A cysteine lying on a helix, with aromatic and charged residues nearby, is the most distinctive residue of this site on a SiaC family regulatory phosphoprotein domain-containing protein from Microscilla. All structures and binding effects described here are predictions, and none were measured.

Target sequence: MDSLIIKSGKDTPFVCFDTNNNIFEISGESYSVLPNEFYEPVLQWLRNYLSTNRLPITLNIQFSYFNTSTYSPLCELLTTLERYQSNIGEEVTVNWFASQDDNEMINDAHFLKSSFCNLCFKVLPIQAAA

Starting binder, a 70-residue minibinder: MSEIEELAAAFRKIFDKIKSKKAKKEYLKEIYVKTAALIAEDPENYPELRKVADKLNKSLEKEIEEQEDN

Predicted starting complex, target first:
Amino acid sequence: MDSLIIKSGKDTPFVCFDTNNNIFEISGESYSVLPNEFYEPVLQWLRNYLSTNRLPITLNIQFSYFNTSTYSPLCELLTTLERYQSNIGEEVTVNWFASQDDNEMINDAHFLKSSFCNLCFKVLPIQAAA
Amino acid sequence: MSEIEELAAAFRKIFDKIKSKKAKKEYLKEIYVKTAALIAEDPENYPELRKVADKLNKSLEKEIEEQEDN
């Protein structure tokens, strides 16, 4: 199955789900007023890929910002990965990169880590961008 | 009444008891997690379950935005 690559838009992030190494990335800003229009194809792609994939997956998340509406599709993505890990027994790792100065982002990351406790979920502080 | 509709009603009941806007925002995060889990468990009814979850989530988001800070 071909990799999913979506270039960042005005209010939507970069997405690269690389099927050659199972390293998936979402990065940038996510503040669309209609996030389900952007994220629904991503979720459908993921469900289709996971129906035939049996290998470990790494998800790297590096949002500079996301709005409250992004929470819903983000939770669906994480639930989908958590169920995949449970079903196949292979580890899914989530690396959430957050600026060490962004307390709200760090709090969100830790909430999601505790909510998806079966994933290998790491909150990784990074230096704030200039 | 479907299972997700019953759960949505239960979430609404608890949400309405919360007074603080900040606490409502935190509870809404839990609602997102729970509704996402239900959608994932029932792929046959996924579009219907998503419609119910989206309606609840959008309604609660609007109420939080319209509430004065306390």

The binder lays its second helix across that cysteine, C75, and the target's Y71 and F111, while its third helix meets the target's N36, R47 and E76. Each step changes binder residues in the reference, the best design so far, and the partners named for them belong to the target.

The first step makes Y32→V, A37→T and I39→K on helix 2. Y32 lies against T68, Y71 and S72, while A37 grazes T79 and I39 grazes E76. The variant ranks lower and is dropped. Valine no longer reaches T68, threonine meets T79, and lysine bonds to S72 and E76. Binder R50 loses its own salt bridge to E76, so the lysine may simply displace it.

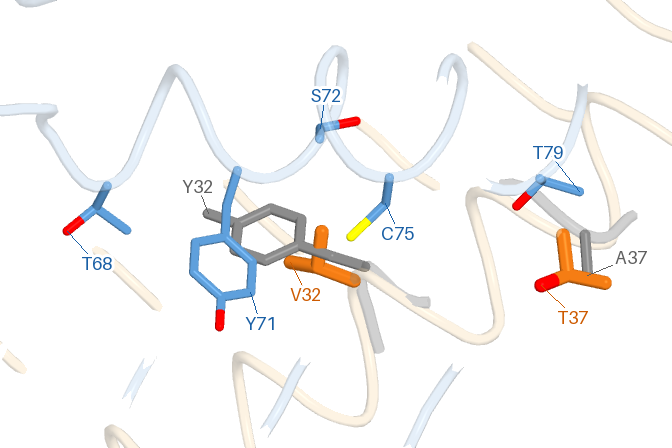
Y32→V and A37→T near target T68, Y71, S72 and T79, with old side chains gray, new ones orange and target residues blue. In every panel, a dashed line is a polar contact in that particular model; the text counts only contacts that most of the models share.

Next come A40→V, where alanine skims T79 and R83, and D54→Q, where aspartate hydrogen-bonds to N36. The calculation favors the pair, which becomes the reference. Valine settles against E76 and T79, while glutamine only brushes N36. Better filling at binder position 40 plausibly outweighs the lost bond.

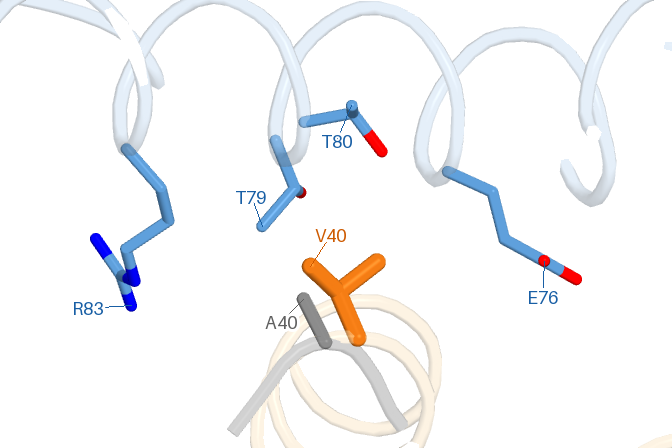
A40→V beside target E76, T79, T80 and R83.

E30→I and Y46→W replace a glutamate resting on F111 and a helix 3 tyrosine hydrogen-bonded to the target's E40 and R47. This is predicted to diminish binding. Isoleucine keeps the F111 contact, and tryptophan leans on R47 but makes neither bond, suggesting that the hydroxyl matters.

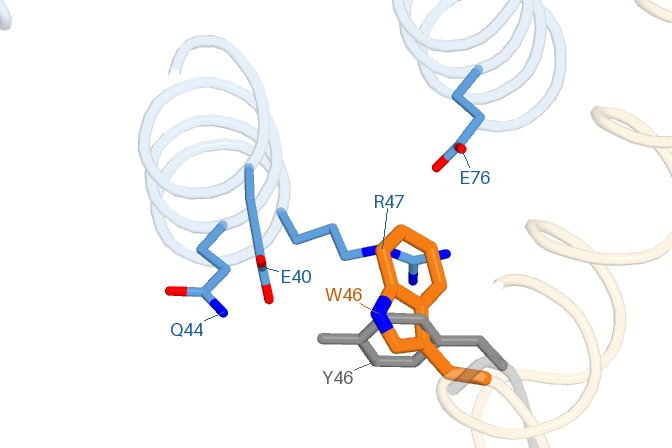
Y46→W near target E40, R47 and E76.

A36→Y and I39→Y follow, at an alanine against C75 and E76 and an isoleucine against E76. The design ranks far worse. It cannot be placed reliably on the target, perhaps because two large rings together crowd this face of helix 2.

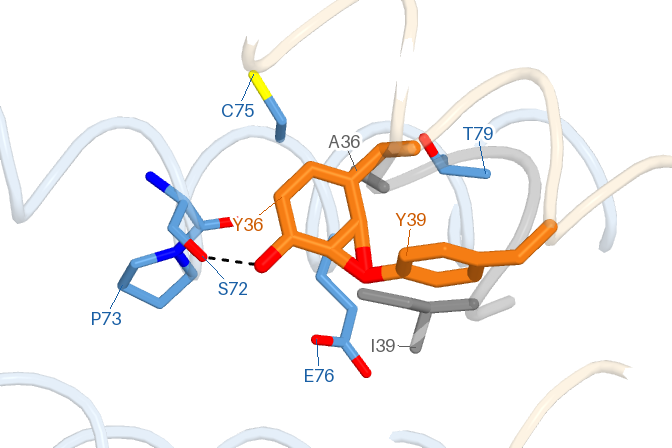
A36→Y and I39→Y around target S72, C75, E76 and T79.

L28→S alters a leucine at the fringe of T68, and V33→M a valine touching F111 and S115. Weaker binding is predicted. Serine makes no lasting contact, and methionine reaches C75, S115 and F116 but leaves F111, an aromatic surface that the compact valine may fit better.

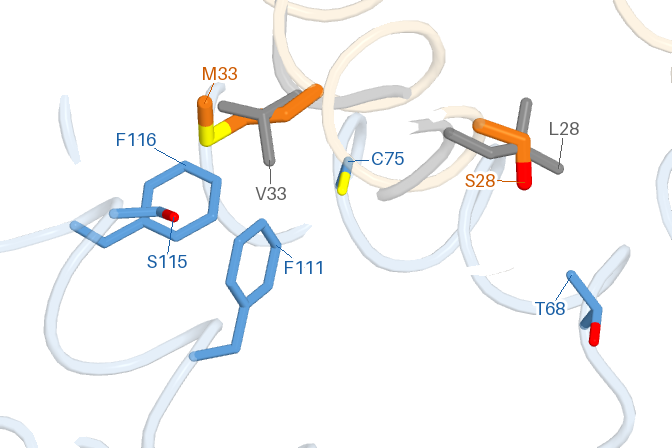
V33→M and L28→S with target T68, C75, F111, S115 and F116.

The next step combines L28→A, E30→M and Q54→E, at residues that respectively graze T68, rest on F111 and brush N36. It ranks much lower. Alanine loses T68, methionine hardly reaches F111, glutamate skims L34 and N36, and binder Y32 slips off S72. These modest losses do not fully explain so large a drop.

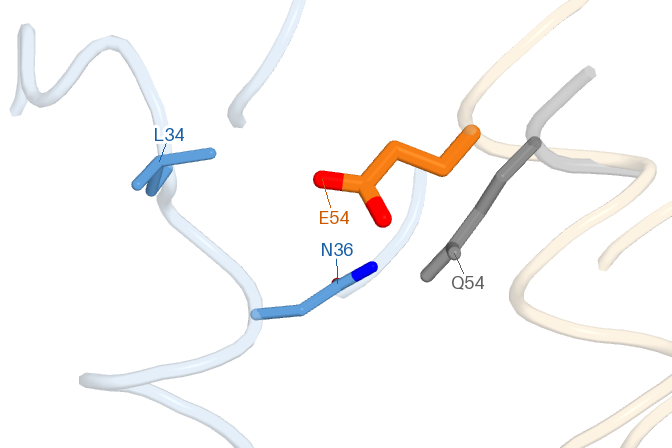
Q54→E near target L34 and N36.

With I39→N and Y46→L, the affected contacts are the isoleucine's with E76 and the tyrosine's bonds to target E40 and R47. The calculation disfavors the result. Asparagine gains a hydrogen bond to E76, but leucine only skirts R47 and E76, again pointing to the tyrosine's polar tip.

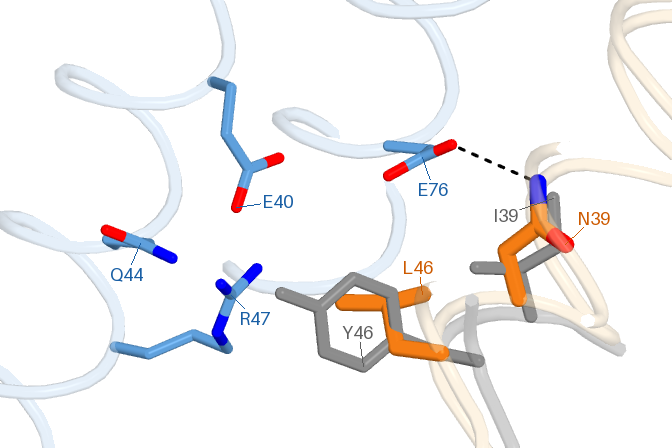
Y46→L and I39→N near target E40, R47 and E76.

A37→S, V40→I and E61→R come together. A37 lightly contacts T79 and R83, V40 sits against E76 and T79, and E61, on helix 3, meets T68. The trio ranks worse. Serine grazes T79, isoleucine trades E76 for R83, and arginine only brushes S69. Binder I39 also leaves E76, so looser packing there may contribute.

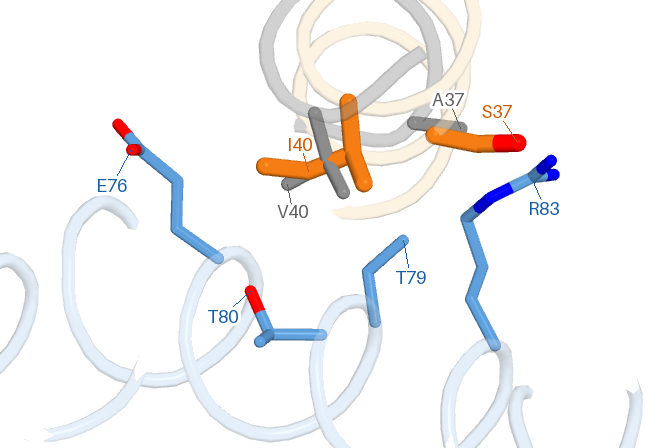
V40→I and A37→S beside target E76, T79 and R83.

I39→V and E41→D each trim a carbon, from the isoleucine against E76 and from a glutamate salt-bridged to R83. The design is predicted to bind more tightly and takes over as the reference. Aspartate keeps the bridge and valine eases off E76. Binder Y32 now hydrogen-bonds to the T68 backbone and Y46 to E76, so the shorter side chains may let the binder seat better.

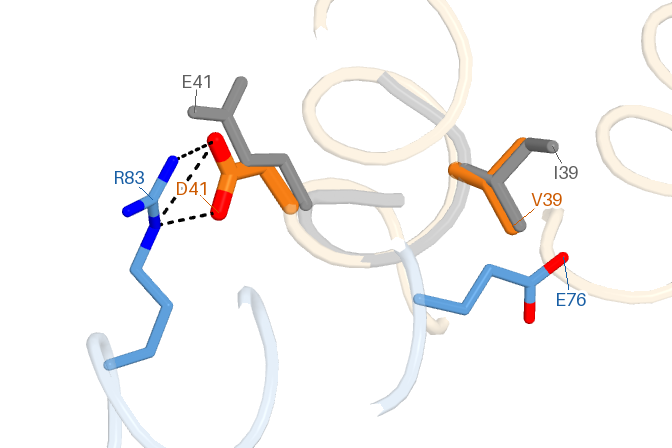
E41→D and I39→V with target E76 and R83.

Then come I14→E on helix 1, with P47→D and N57→H on helix 3. Only N57 reaches the target, faintly, at S72. This combination ranks higher and is carried forward. Histidine hydrogen-bonds to S72, and binder Y32 extends its contact to C75. The new bond is a plausible cause, though E14 and D47, still without steady partners, could act through the binder's fold or charge.

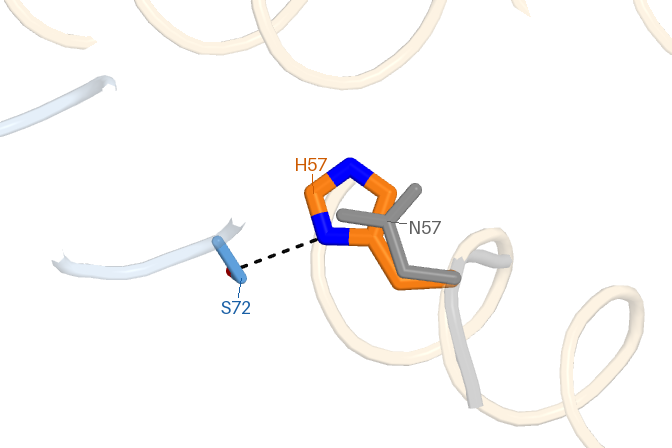
N57→H next to target S72.

K29→Y, Y32→V and R50→N alter well-connected residues. K29 lies on Y71 and F111 and pairs with D108, Y32 spans T68, Y71, S72 and C75, and R50 bridges target E40 and E76. Predicted binding falls sharply. The new tyrosine keeps the aromatic contacts without the charge pair, valine misses T68, and asparagine scarcely reaches E76. The losses probably add up.

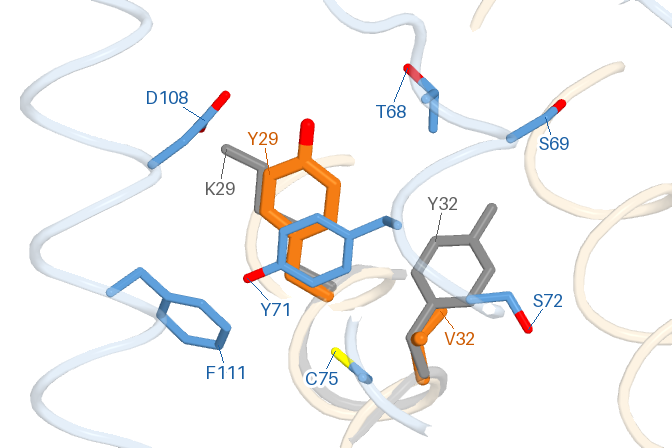
Y32→V and K29→Y among target T68, Y71, S72, D108 and F111.

Y32→L, A36→M and A37→S rework the tyrosine's patch from T68 to C75, the alanine on C75 and the alanine near T79 and R83. The calculation strongly disfavors them. No dependable binding arrangement emerges, possibly because removing a ring while enlarging its neighbour reshapes the centre of the interface.

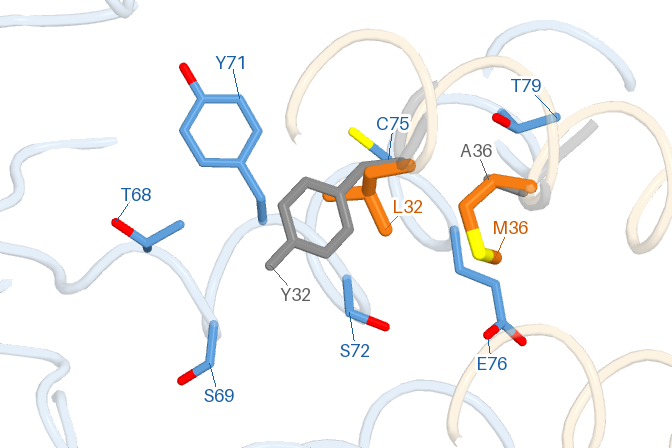
Y32→L and A36→M overlaid on the reference pose, near target Y71, S72, C75 and E76.

Another step pairs Y32→R, at that same patch, with E61→Q, at a glutamate now resting on S69. It ranks far lower. The binder's position is again uncertain, and a flexible, charged arginine may be a poor substitute for a flat ring.

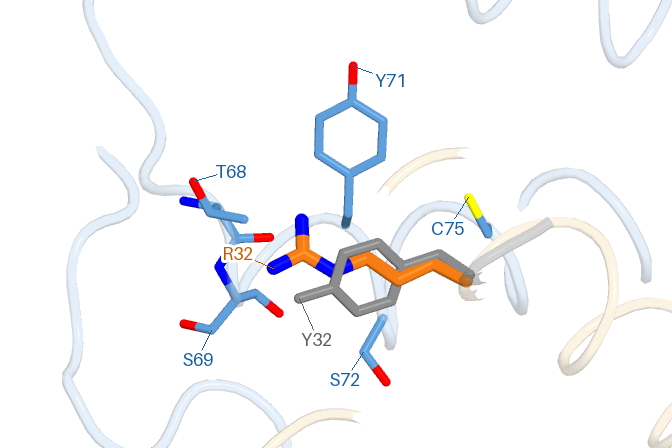
Y32→R overlaid on the reference pose, near target T68, Y71, S72 and C75.

Y32→N and A36→Y change both binder residues that touch C75. The variant is predicted to bind more weakly. Asparagine hydrogen-bonds to S72 and retains Y71 and C75 but not T68, while the new tyrosine covers S72, C75 and E76. A ring can thus fit at binder position 36, but apparently does not make up for the one removed.

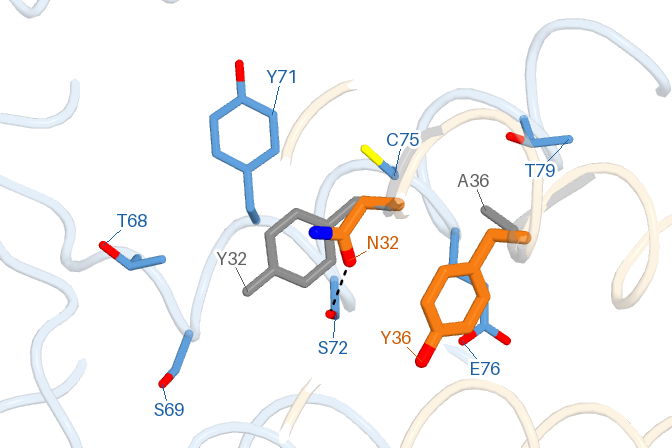
Y32→N and A36→Y against target T68, Y71, S72, C75 and E76.

L28→Y and Y46→W replace the leucine grazing T68 and the tyrosine now bonded to R47 and E76. The ranking drops steeply. Y28 gains a firmer hold on T68, but tryptophan only leans on R47, and binder Y32 loses C75. The missing hydrogen bonds are again a likely factor.

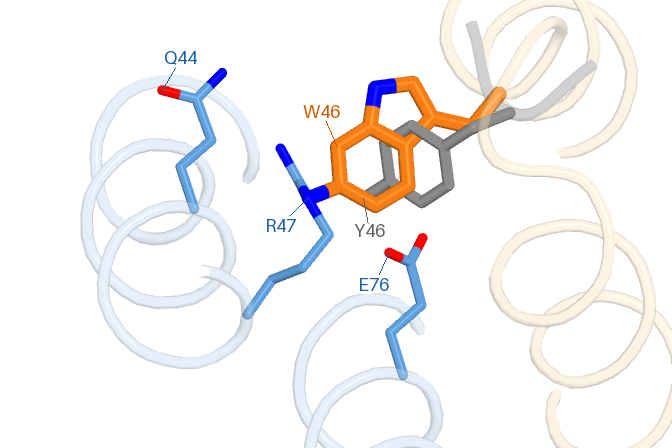
Y46→W near target Q44, R47 and E76.

Y32→F and R50→F act on the ring spanning T68 to C75 and the arginine bridging target E40 and E76. The design ranks about level, so the reference stays. F32 keeps T68, Y71 and S72, while F50 gives up its salt bridges and meets N36. Unless the changes offset each other, neither this hydroxyl nor the arginine's charge seems essential.

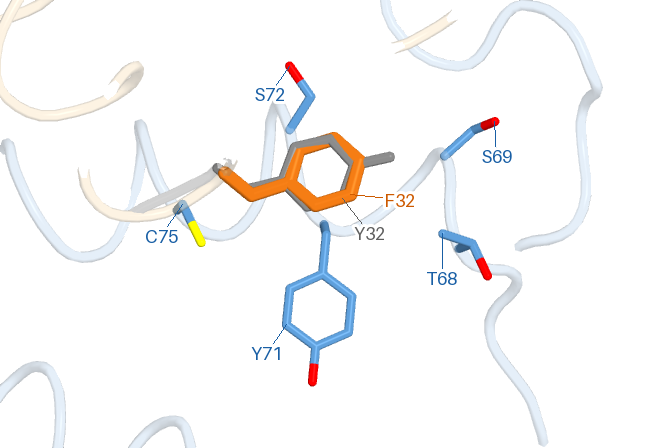
Y32→F beside target T68, Y71, S72 and C75.

L28→A and E30→D shorten the leucine near T68 and the glutamate on F111. The pair ranks worse. Alanine loses touch with the target and aspartate scarcely meets F111, so reach may matter at either position.

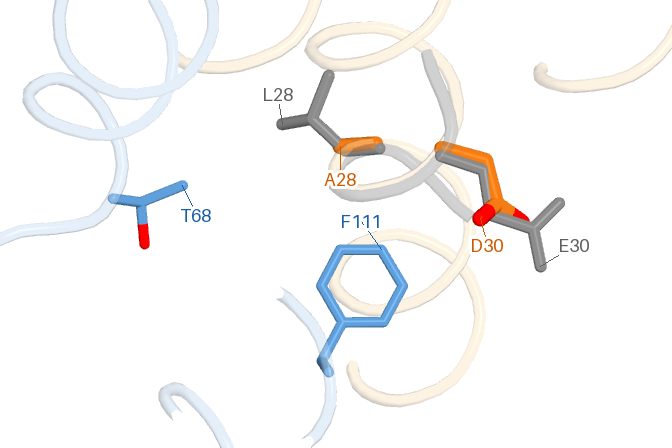
E30→D and L28→A near target T68 and F111.

The best design overall carries I14→E, I39→V, A40→V, E41→D, P47→D, D54→Q and N57→H. It ranks far above the start, with a confidently predicted interface.

Final sequence: MSEIEELAAAFRKEFDKIKSKKAKKEYLKEIYVKTAALVVDDPENYDELRKVAQKLHKSLEKEIEEQEDN

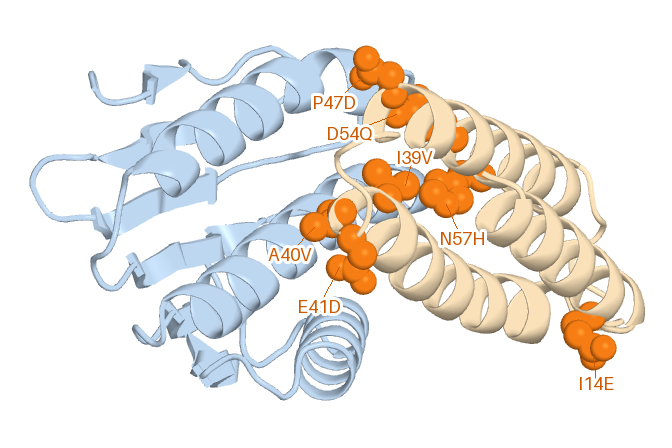
The final complex, with the target pale blue, the binder pale orange and side chains differing from the start as orange spheres.

The predictions favor an aromatic ring at binder position 32, over the target's T68, Y71 and S72, with a small alanine at 36 against C75. Around target F111 they favor a lysine at 29 that also pairs with D108, glutamate at 30 and valine at 33. Further along helix 2, valines at 39 and 40 suit the E76 and T79 surface, and an aspartate at 41 meets R83. On helix 3, the preferred design has tyrosine at 46 bonding to R47 and E76, and histidine at 57 bonding to S72. Arginine at 50 complements target E40 and E76 but appears replaceable.

The calculations discourage non-aromatic residues at 32, bulk at 36, tryptophan or leucine at 46, and the replacements tried for binder L28 and E30. Because every step combines changes, these preferences are inferences, best supported where different combinations agree.